The starting design was a 91-residue helical minibinder, modelled against the protein component of ribonuclease P from Flavobacteriales.

Target sequence: MKLTFGKNEKLKSRKAFDELFSDGKTFVSHPIRFVYKIKPKADYNIRVGVSVGKKKFKYAVDRNLLKRRAKEAYRLNKLLLEPNENYSVDLVMIYTSTKHQPFEVIEQSVKTLLEKLNEAIQTKKD

Starting binder sequence: NGEEEKKERARRRYIMEKGFFVRIVGNFRKMARRLFAEGKISEELKNEGLAKVGKLAEKAEKQGVEDFDFTEFLVQYLDILDAFREKAAQQ

The two are predicted to dock like this:
């Protein structure tokens, strides 16, 4: 089984971002915060974006490295999200640490948050 | 002219990020006022929420293209939204 992060899994819509940050819910596990919205099933399972603040990380190369680490952590662990026929999810992962955290720390946080998100999806009441 | 191109991209990103932040603050204000008008929250809670997002928006407005940290303001906004929702659910 190959773990992939396909183009359909990227969150790009301005409207989706506006709705997510106006109405979304959050989970936190330092150095990562999930902002998510569980929606009626559409033509996708999940769409994911990543945000890194520029005040603590002034250079784009540093921000891009942290984004890649968060995306890789997601890609390697996305099967923790069990299939669901009723819901789709929009998700943004926010890197909240002031320091470069090693991949292993980032991955553990992403795993913990994916478990919480899966529970929220599978127990959601209509 | 790579340096001028970098400055122009930074300005466009700043404008977009400020615009987005203004919209989510505005959406919060509409929600708080609507919930009060519908009798679902107290005037005190409405005013508290509006004051907190107002202070956050004022801080964001004082930052320019080099100092504006969109992600940090989003985190602070989400903290305000979560606290507001929790208090609203208790009423």
């Amino acid at each position: 089984m190959k773990l992939t992060f396909g183009k359909n899994e990227k969150l790009k819509s301005r409207k989706a971002f506006d709705e997510l940050f106006s109405d979304g819910k959050t989970f936190v596990s330092h150095p990562i915060r999930f902002v998510y919205k569980i929606k009626p099933k559409a033509d996708y399972n999940i769409r994911v974006g990543v945000s890194v603040g520029k005040k603590k990380f002034k250079y784009a190369v540093d921000r891009n490295l942290l984004k890649r680490r968060a995306k890789e952590a997601y890609r390697l662990n996305k099967l923790l999200l069990e299939p669901n026929e009723n819901y789709s999810v929009d998700l943004v992962m926010i890197y909240t640490s002031t320091k470069h955290q090693p991949f292993e720390v980032i991955e553990q946080s992403v795993k913990t948050l994916l478990e919480k998100l899966n529970e929220a999806i599978q127990t959601k009441k209509d | 002219n790579g340096e001028e191109e970098k400055k122009e991209r930074a300005r466009r990103r700043y404008i977009m990020e400020k615009g987005f932040f203004v919209r989510i603050v505005g959406n919060f204000r509409k929600m708080a006022r609507r919930l009060f008008a519908e009798g679902k929250i107290s005037e005190e809670l409405k005013n508290e929420g509006l004051a907190k997002v107002g202070k956050l928006a004022e801080k964001a407005e004082k930052q320019g293209v080099e100092d504006f940290d969109f992600t940090e303001f989003l985190v602070q906004y989400l903290d305000i939204l979560d606290a507001f929702r929790e208090k609203a659910a208790q009423q």

The binder lay against the target with its first and third helices. From helix 1, Phe20, Arg23, Ile24 and Asn27 met the target helix bearing Arg14, Asp18, Phe21 and Ser22. The binder's Asp69 and Thr71 held the target stretch from Ser51 to Lys55, where a strand runs into a loop. Along helix 3, Leu74, Val75 and Leu78 covered a largely nonpolar patch formed by target Phe21, Thr26, Val35 and Ile94, while the binder's Asp79, Asp82 and Arg85 made polar contacts beside it.

Every structure and effect on binding described here was a computed estimate, plausible perhaps, but never measured. Each variant was built on the running best, and a swap was carried forward only if it ranked higher.

## Variant 1: Y77P

Tyr77, in binder helix 3, only grazed target Phe21 and Ser22 before it was swapped for proline. Predicted affinity fell. Proline made no lasting contact, and although binder Glu72 gained a salt bridge to target Lys55, binder Asp82 lost its bonds to target Thr26 and Arg33. Proline cannot donate a backbone hydrogen bond, so it probably disturbed the helix.

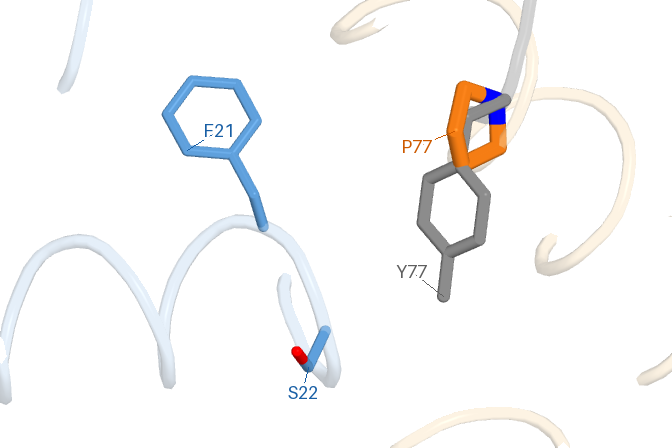
The Y77P swap, with the old side chain in gray, the new one in orange, and target Phe21 and Ser22 in blue. Only one of the repeated predictions is pictured each time, with dashes for its possible hydrogen bonds; the text follows the consensus of the predictions, so the two can differ.

## Variant 2: L74V

Leu74 of helix 3, which rested on target Phe21, was shortened to valine. The variant ranked higher and became the running best. Valine still met that ring, which binder Phe70 now reached and binder Leu78 left, and binder Leu81 settled against target Asp23. The smaller side chain may have let the helix seat more comfortably.

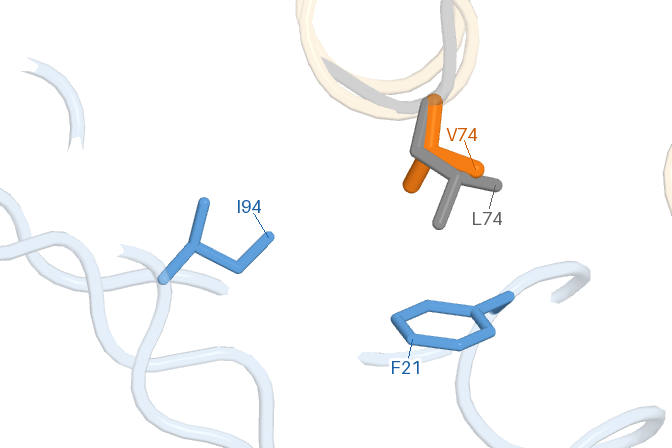
The L74V swap beside target Phe21 and Ile94.

## Variant 3: L81K

Lysine replaced Leu81, the helix 3 residue now lying against target Asp23. Predicted affinity decreased. The lysine touched target Ser22 and hydrogen-bonded to the backbone of target Gly24, but binder Tyr77 lost its hold on Ser22, and binder Phe70 left target Phe21. The new bond apparently did not repay the disruption around it.

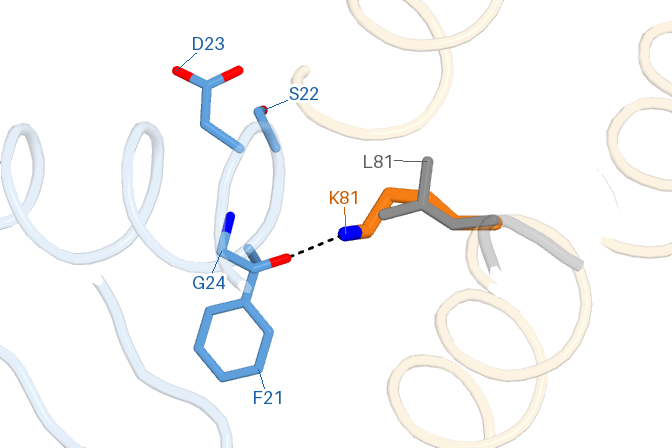
The L81K swap with target Phe21, Ser22, Asp23 and Gly24.

## Variant 4: R85L

Arg85, in helix 3, formed a salt bridge with target Asp23 and hydrogen bonds to the target backbone at Asp23 and Gly24. With leucine in its place, predicted affinity fell sharply, and the binder could no longer be placed on the target with confidence. A leucine side chain offers neither charge nor hydrogen bonds, so the swap probably removed an anchor.

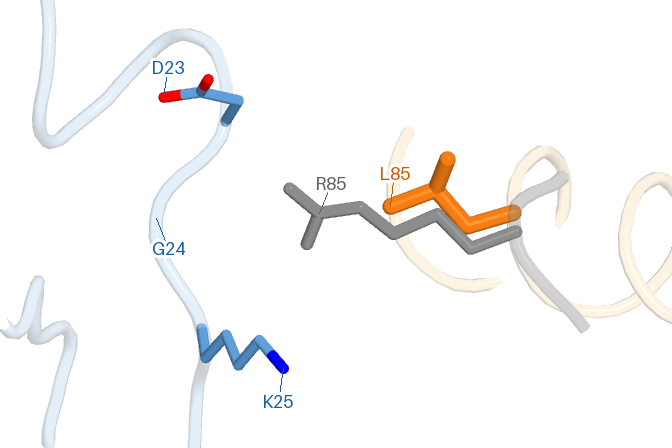
The R85L swap near target Asp23, Gly24 and Lys25.

## Variant 5: I24Q

Ile24 of helix 1, which leaned on target Phe21, was changed to glutamine. This variant ranked far lower. Glutamine hydrogen-bonded to target Asp18 instead, while binder Asn27 lost target Ser22 and binder Phe70 lost target Phe21. Despite some gains along helix 3, a polar side chain seemed a poor substitute for nonpolar cover over the ring.

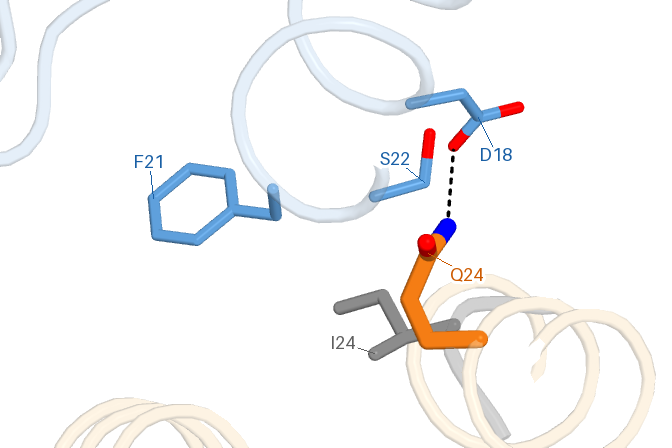
The I24Q swap with target Asp18, Phe21 and Ser22.

## Variant 6: Y77T

In the running best, binder Tyr77 lay against target Ser22 and hydrogen-bonded to its backbone. Swapping it for threonine gave a design far inferior by the score. Threonine kept no stable contact, binder Phe70 left target Phe21, and binder Asp82 lost its salt bridge to target Arg33. Like proline, threonine lacks tyrosine's reach and is not a strong helix former, and either trait could have contributed.

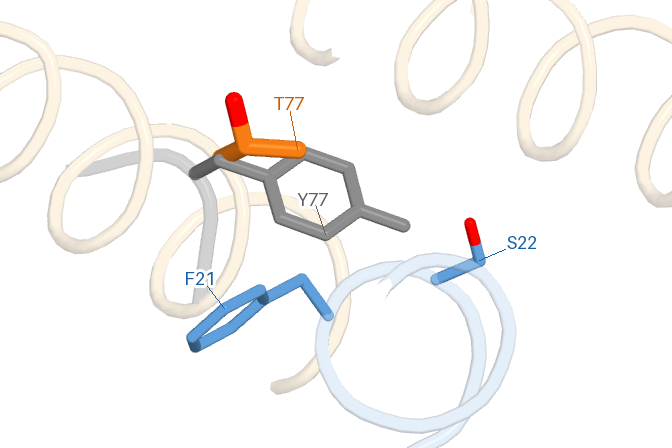
The Y77T swap beside target Phe21 and Ser22.

## Variant 7: F21A

The binder's own Phe21, in helix 1, had no persistent contact with the target and was trimmed to alanine. Predicted affinity rose, and the swap joined L74V in the running best. Alanine was equally uninvolved, but the backbone of binder Phe68 gained a hydrogen bond to target Lys54. Binder Glu72 also paired with target Lys55, although binder Lys59 brought a like charge near it. Removing the ring may have helped indirectly, by letting the binder's helices and loop shift.

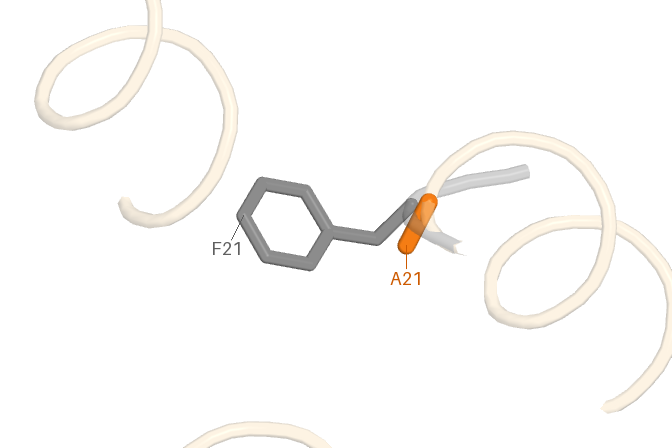
The binder's F21A swap, with no target residue close enough to be drawn.

## Variant 8: E66V

Valine replaced Glu66, a binder loop residue that only brushed target Lys54. Predicted affinity was essentially unchanged, so glutamate stayed. Valine's contact with the lysine was just as faint, suggesting that this side chain lay too far out for its charge to matter much.

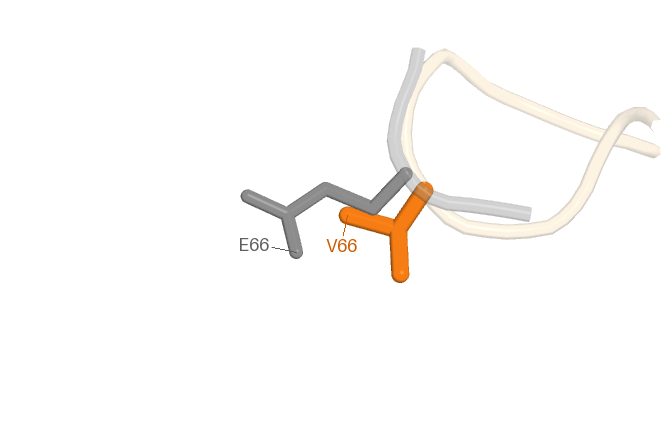
The E66V swap, with no target residue near enough to appear.

## Variant 9: L78F

Leu78 of helix 3 sat on the target's strand residues Thr26 and Val35. A variant with phenylalanine there ranked about the same and was set aside. The ring kept those contacts and extended to target Phe21 and Gly24. There seemed to be room for it, but touching more of the target brought no predicted benefit.

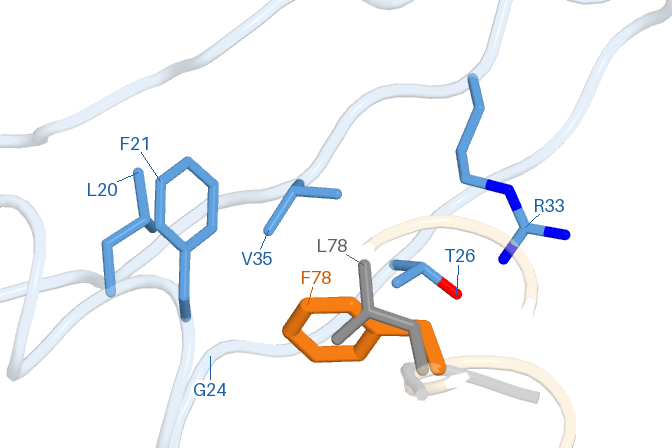
The L78F swap among target Leu20, Phe21, Gly24, Thr26, Arg33 and Val35.

## Variant 10: R23F

Binder Arg23, in helix 1, formed a salt bridge with target Asp18 while lying near the like charge of target Arg14. When it became phenylalanine, predicted affinity decreased. The ring rested against Asp18, and binder Ile24 gained contact with target Ser22. Any relief from repulsion was probably outweighed by setting an uncharged, nonpolar group beside a carboxylate.

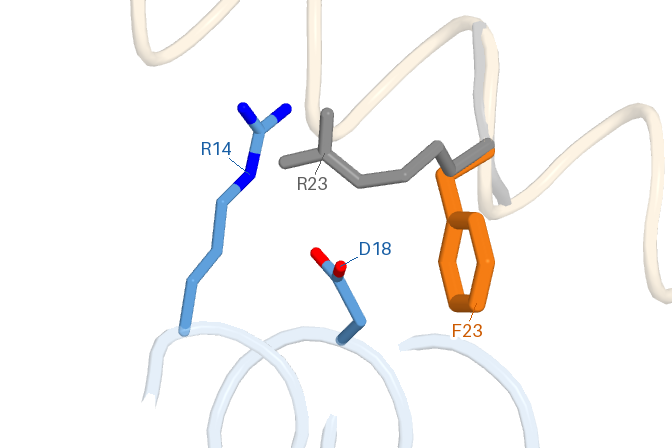
The R23F swap with target Arg14 and Asp18.

## Variant 11: D69E

Asp69, in the binder's loop, nestled against target Gly53, Lys54 and Lys55 and hydrogen-bonded to the backbone of those lysines. It was lengthened to glutamate, and predicted affinity fell steeply. Glutamate still touched the lysines and bonded to Lys54, but lost Gly53 and the bond to Lys55. Farther off, binder Ile24 left target Phe21. With the charge unchanged, the likely cause was the extra methylene spoiling a close geometric fit.

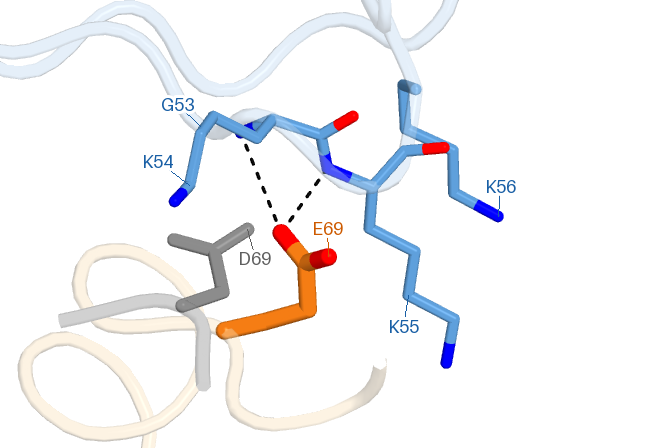
The D69E swap against target Gly53, Lys54, Lys55 and Lys56.

## Variant 12: F68R

Arginine replaced binder Phe68, a loop residue whose backbone hydrogen-bonded to target Lys54. The result ranked much lower. Arginine hardly reached Lys54, and binder Val65 lost its own backbone bond to that residue, amid other shifts across the interface. The phenyl ring may have held the loop in shape, and a positive charge may also have been unwelcome near the target's lysines.

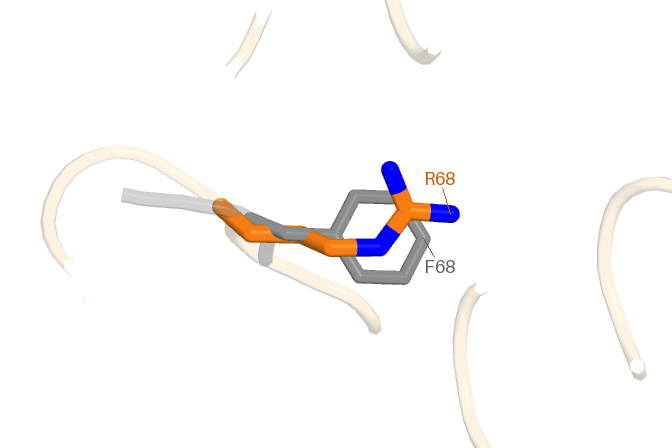
The F68R swap, with no target residue within drawing range.

## Variant 13: E72D

Glu72, early in helix 3, lay against target Lys55 and formed a salt bridge with it. Shortening it to aspartate left predicted affinity about level, and the running best stood. Aspartate kept the salt bridge without the packing, which suggested that the packing added little.

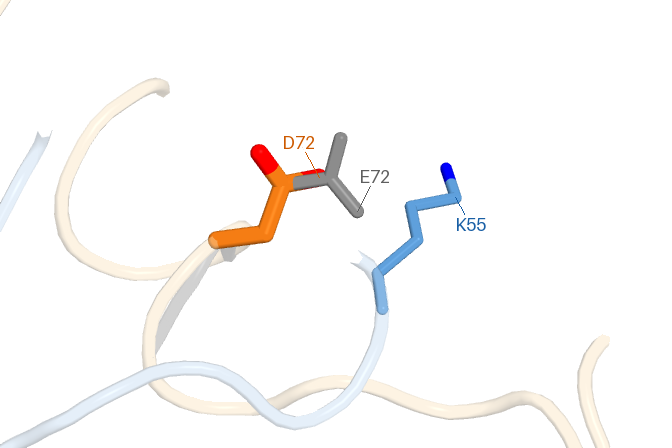
The E72D swap beside target Lys55.

## Variant 14: I24T

Binder Ile24, still resting on target Phe21, was swapped for threonine, which is similarly branched but smaller and polar. By the score, this variant was markedly inferior. Threonine still touched the ring, yet binder Asn27 and Tyr77 lost their hydrogen bonds to target Ser22. Taken with I24Q, this suggested that a full-sized nonpolar side chain here also supported the neighbouring polar contacts.

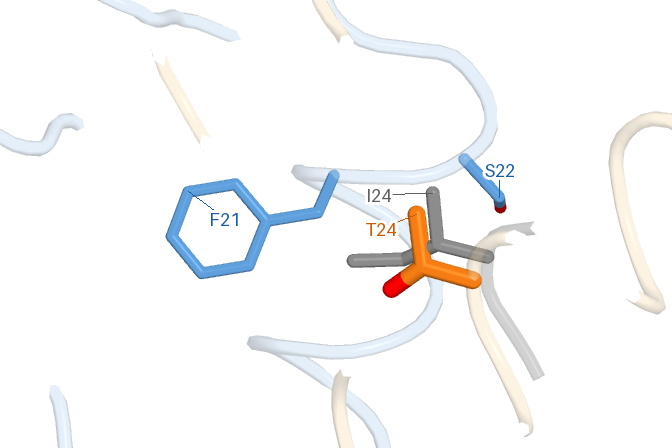
The I24T swap with target Phe21 and Ser22.

## Variant 15: F20S

Phe20 of helix 1, which lay across target Arg14, Phe17 and Asp18, was changed to serine. Predicted affinity increased, and the swap was carried forward with L74V and F21A. Serine hydrogen-bonded to Arg14 and Asp18, so a small hydroxyl probably suited this charged spot better than a bulky ring. Elsewhere, binder Arg23 stopped pressing on Asp18 but kept its salt bridge, while binder Arg85 traded its salt bridge with target Asp23 for simple packing.

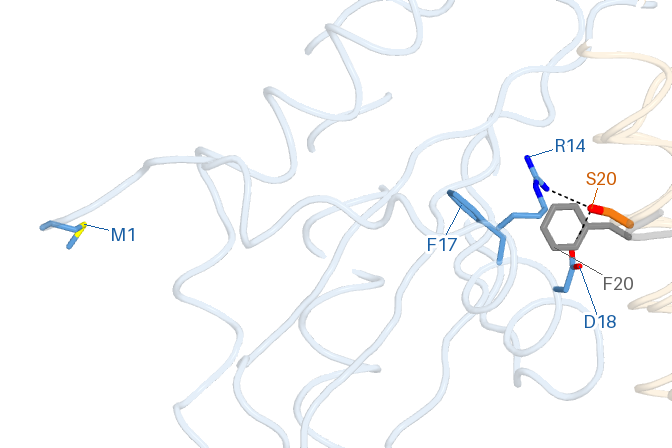
The F20S swap among target Met1, Arg14, Phe17 and Asp18.

## Variant 16: E72D

Binder Glu72, still paired with target Lys55 in the new running best, was again shortened to aspartate. The ranking hardly moved, and glutamate was retained. This time aspartate only skimmed the lysine, implying that even the salt bridge contributed little, as is common for charge pairs exposed to water.

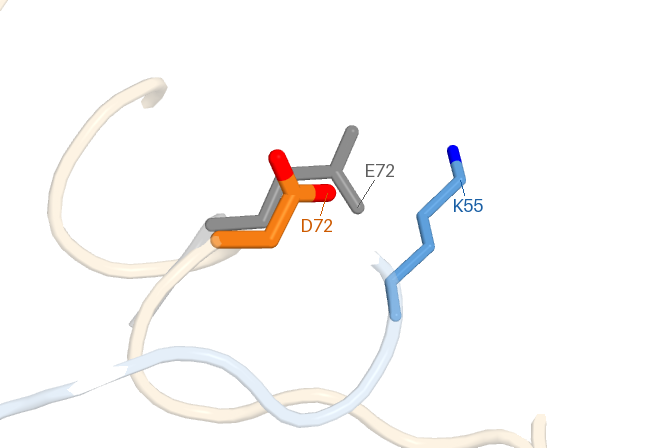
The E72D swap, shown with target Lys55.

## Variant 17: L78W

Tryptophan replaced binder Leu78 over target Thr26 and Val35. Predicted affinity decreased greatly. The indole kept those contacts, spread over target Phe21, Asp23, Gly24 and Lys25, and hydrogen-bonded to the backbone of that phenylalanine. However, binder Leu81 lost target Asp23, and binder Asp82 lost its bond to Thr26. Since L78F had been tolerated, tryptophan probably exceeded the available space and displaced the next turn of the helix.

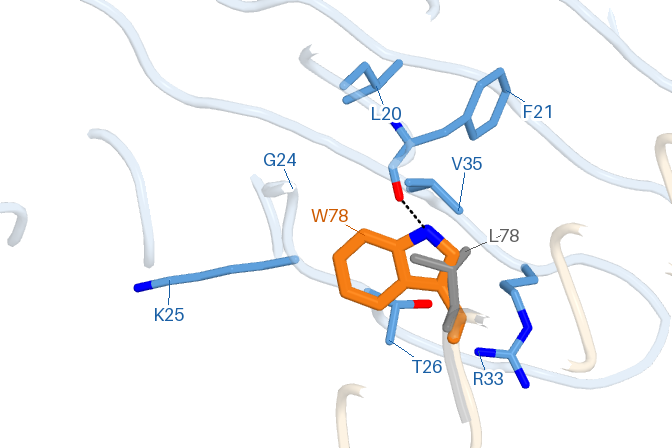
The L78W swap among target Leu20, Phe21, Gly24, Lys25, Thr26, Arg33 and Val35.

## Variant 18: R85K

Binder Arg85, which touched target Asp23 and bonded to the target backbone at Asp23 and Gly24, was swapped for lysine. The variant ranked lower. Lysine lost those bonds and made only glancing contact with Asp23. Charge alone seemed insufficient: as with leucine, what was missing was arginine's broad guanidinium group, which can bridge neighbouring carbonyls.

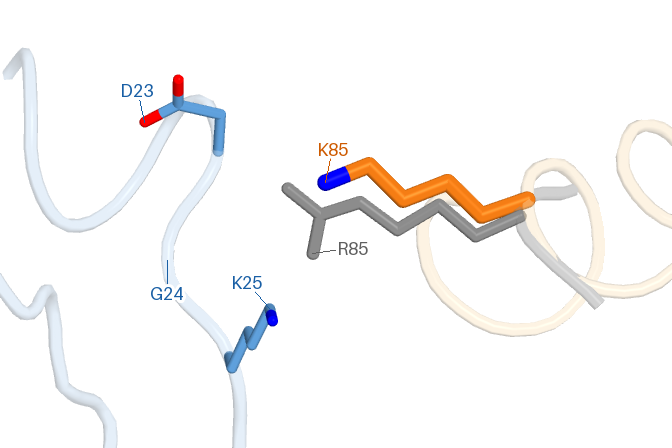
The R85K swap near target Asp23, Gly24 and Lys25.

## Variant 19: R23K

Lysine took the place of binder Arg23, the salt-bridge partner of target Asp18. Predicted affinity held steady, and arginine stayed. Lysine lay against Asp18 without forming a salt bridge. Set beside R23F, this suggested that a flexible, positive side chain near the aspartate mattered more than an exact pairing.

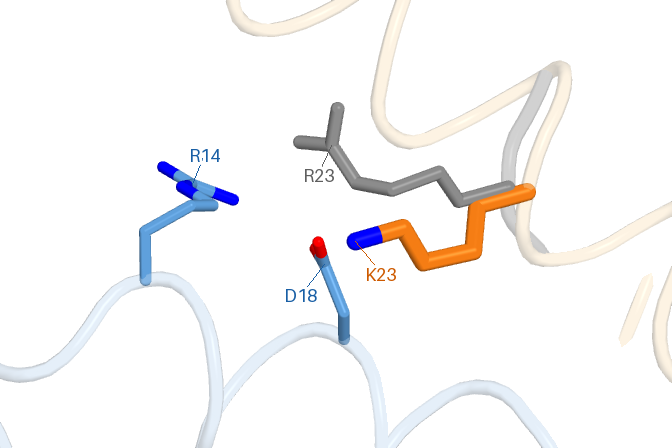
The R23K swap with target Arg14 and Asp18.

## The final design

The best design overall combined F20S+F21A+L74V. It ranked far higher than the start, and its interface was predicted with confidence.

Final binder sequence: NGEEEKKERARRRYIMEKGSAVRIVGNFRKMARRLFAEGKISEELKNEGLAKVGKLAEKAEKQGVEDFDFTEFVVQYLDILDAFREKAAQQ

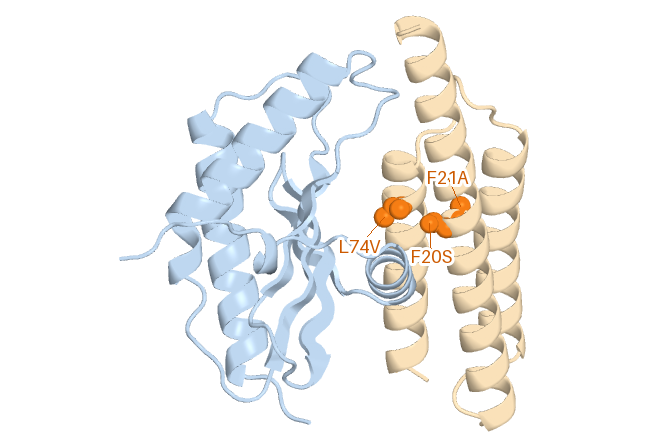
The whole final complex, with the target in pale blue, the binder in pale orange and the side chains that differ from the start as orange spheres.

## What the target wanted from a binder

The predictions favored well-fitted nonpolar side chains over target Phe21 and the adjacent strands. On the binder, that meant isoleucine at position 24, valine rather than leucine at 74, and leucine or phenylalanine at 78, flanked by Tyr77 and Leu81. Just off the interface, alanine was preferred to phenylalanine at binder position 21.

Around this centre, they favored precise hydrogen bonds to the target's backbone. Binder Asp69, probably supported by Phe68, held target Lys54 and Lys55, and binder Arg85 held target Asp23 and Gly24. Facing target Arg14 and Asp18, the binder did best with a small polar serine at 20 and either arginine or lysine at 23. Binder positions 66 and 72 tolerated the swaps tried.

The changes to avoid in the binder, by these predictions, were polar residues at 24, a nonpolar ring at 23, proline or threonine at 77, tryptophan at 78, and positive residues at 68 or 81. At Asp69 and Arg85, even swaps that kept the charge were disfavored, so these anchors appeared to need the shape of the side chain as well.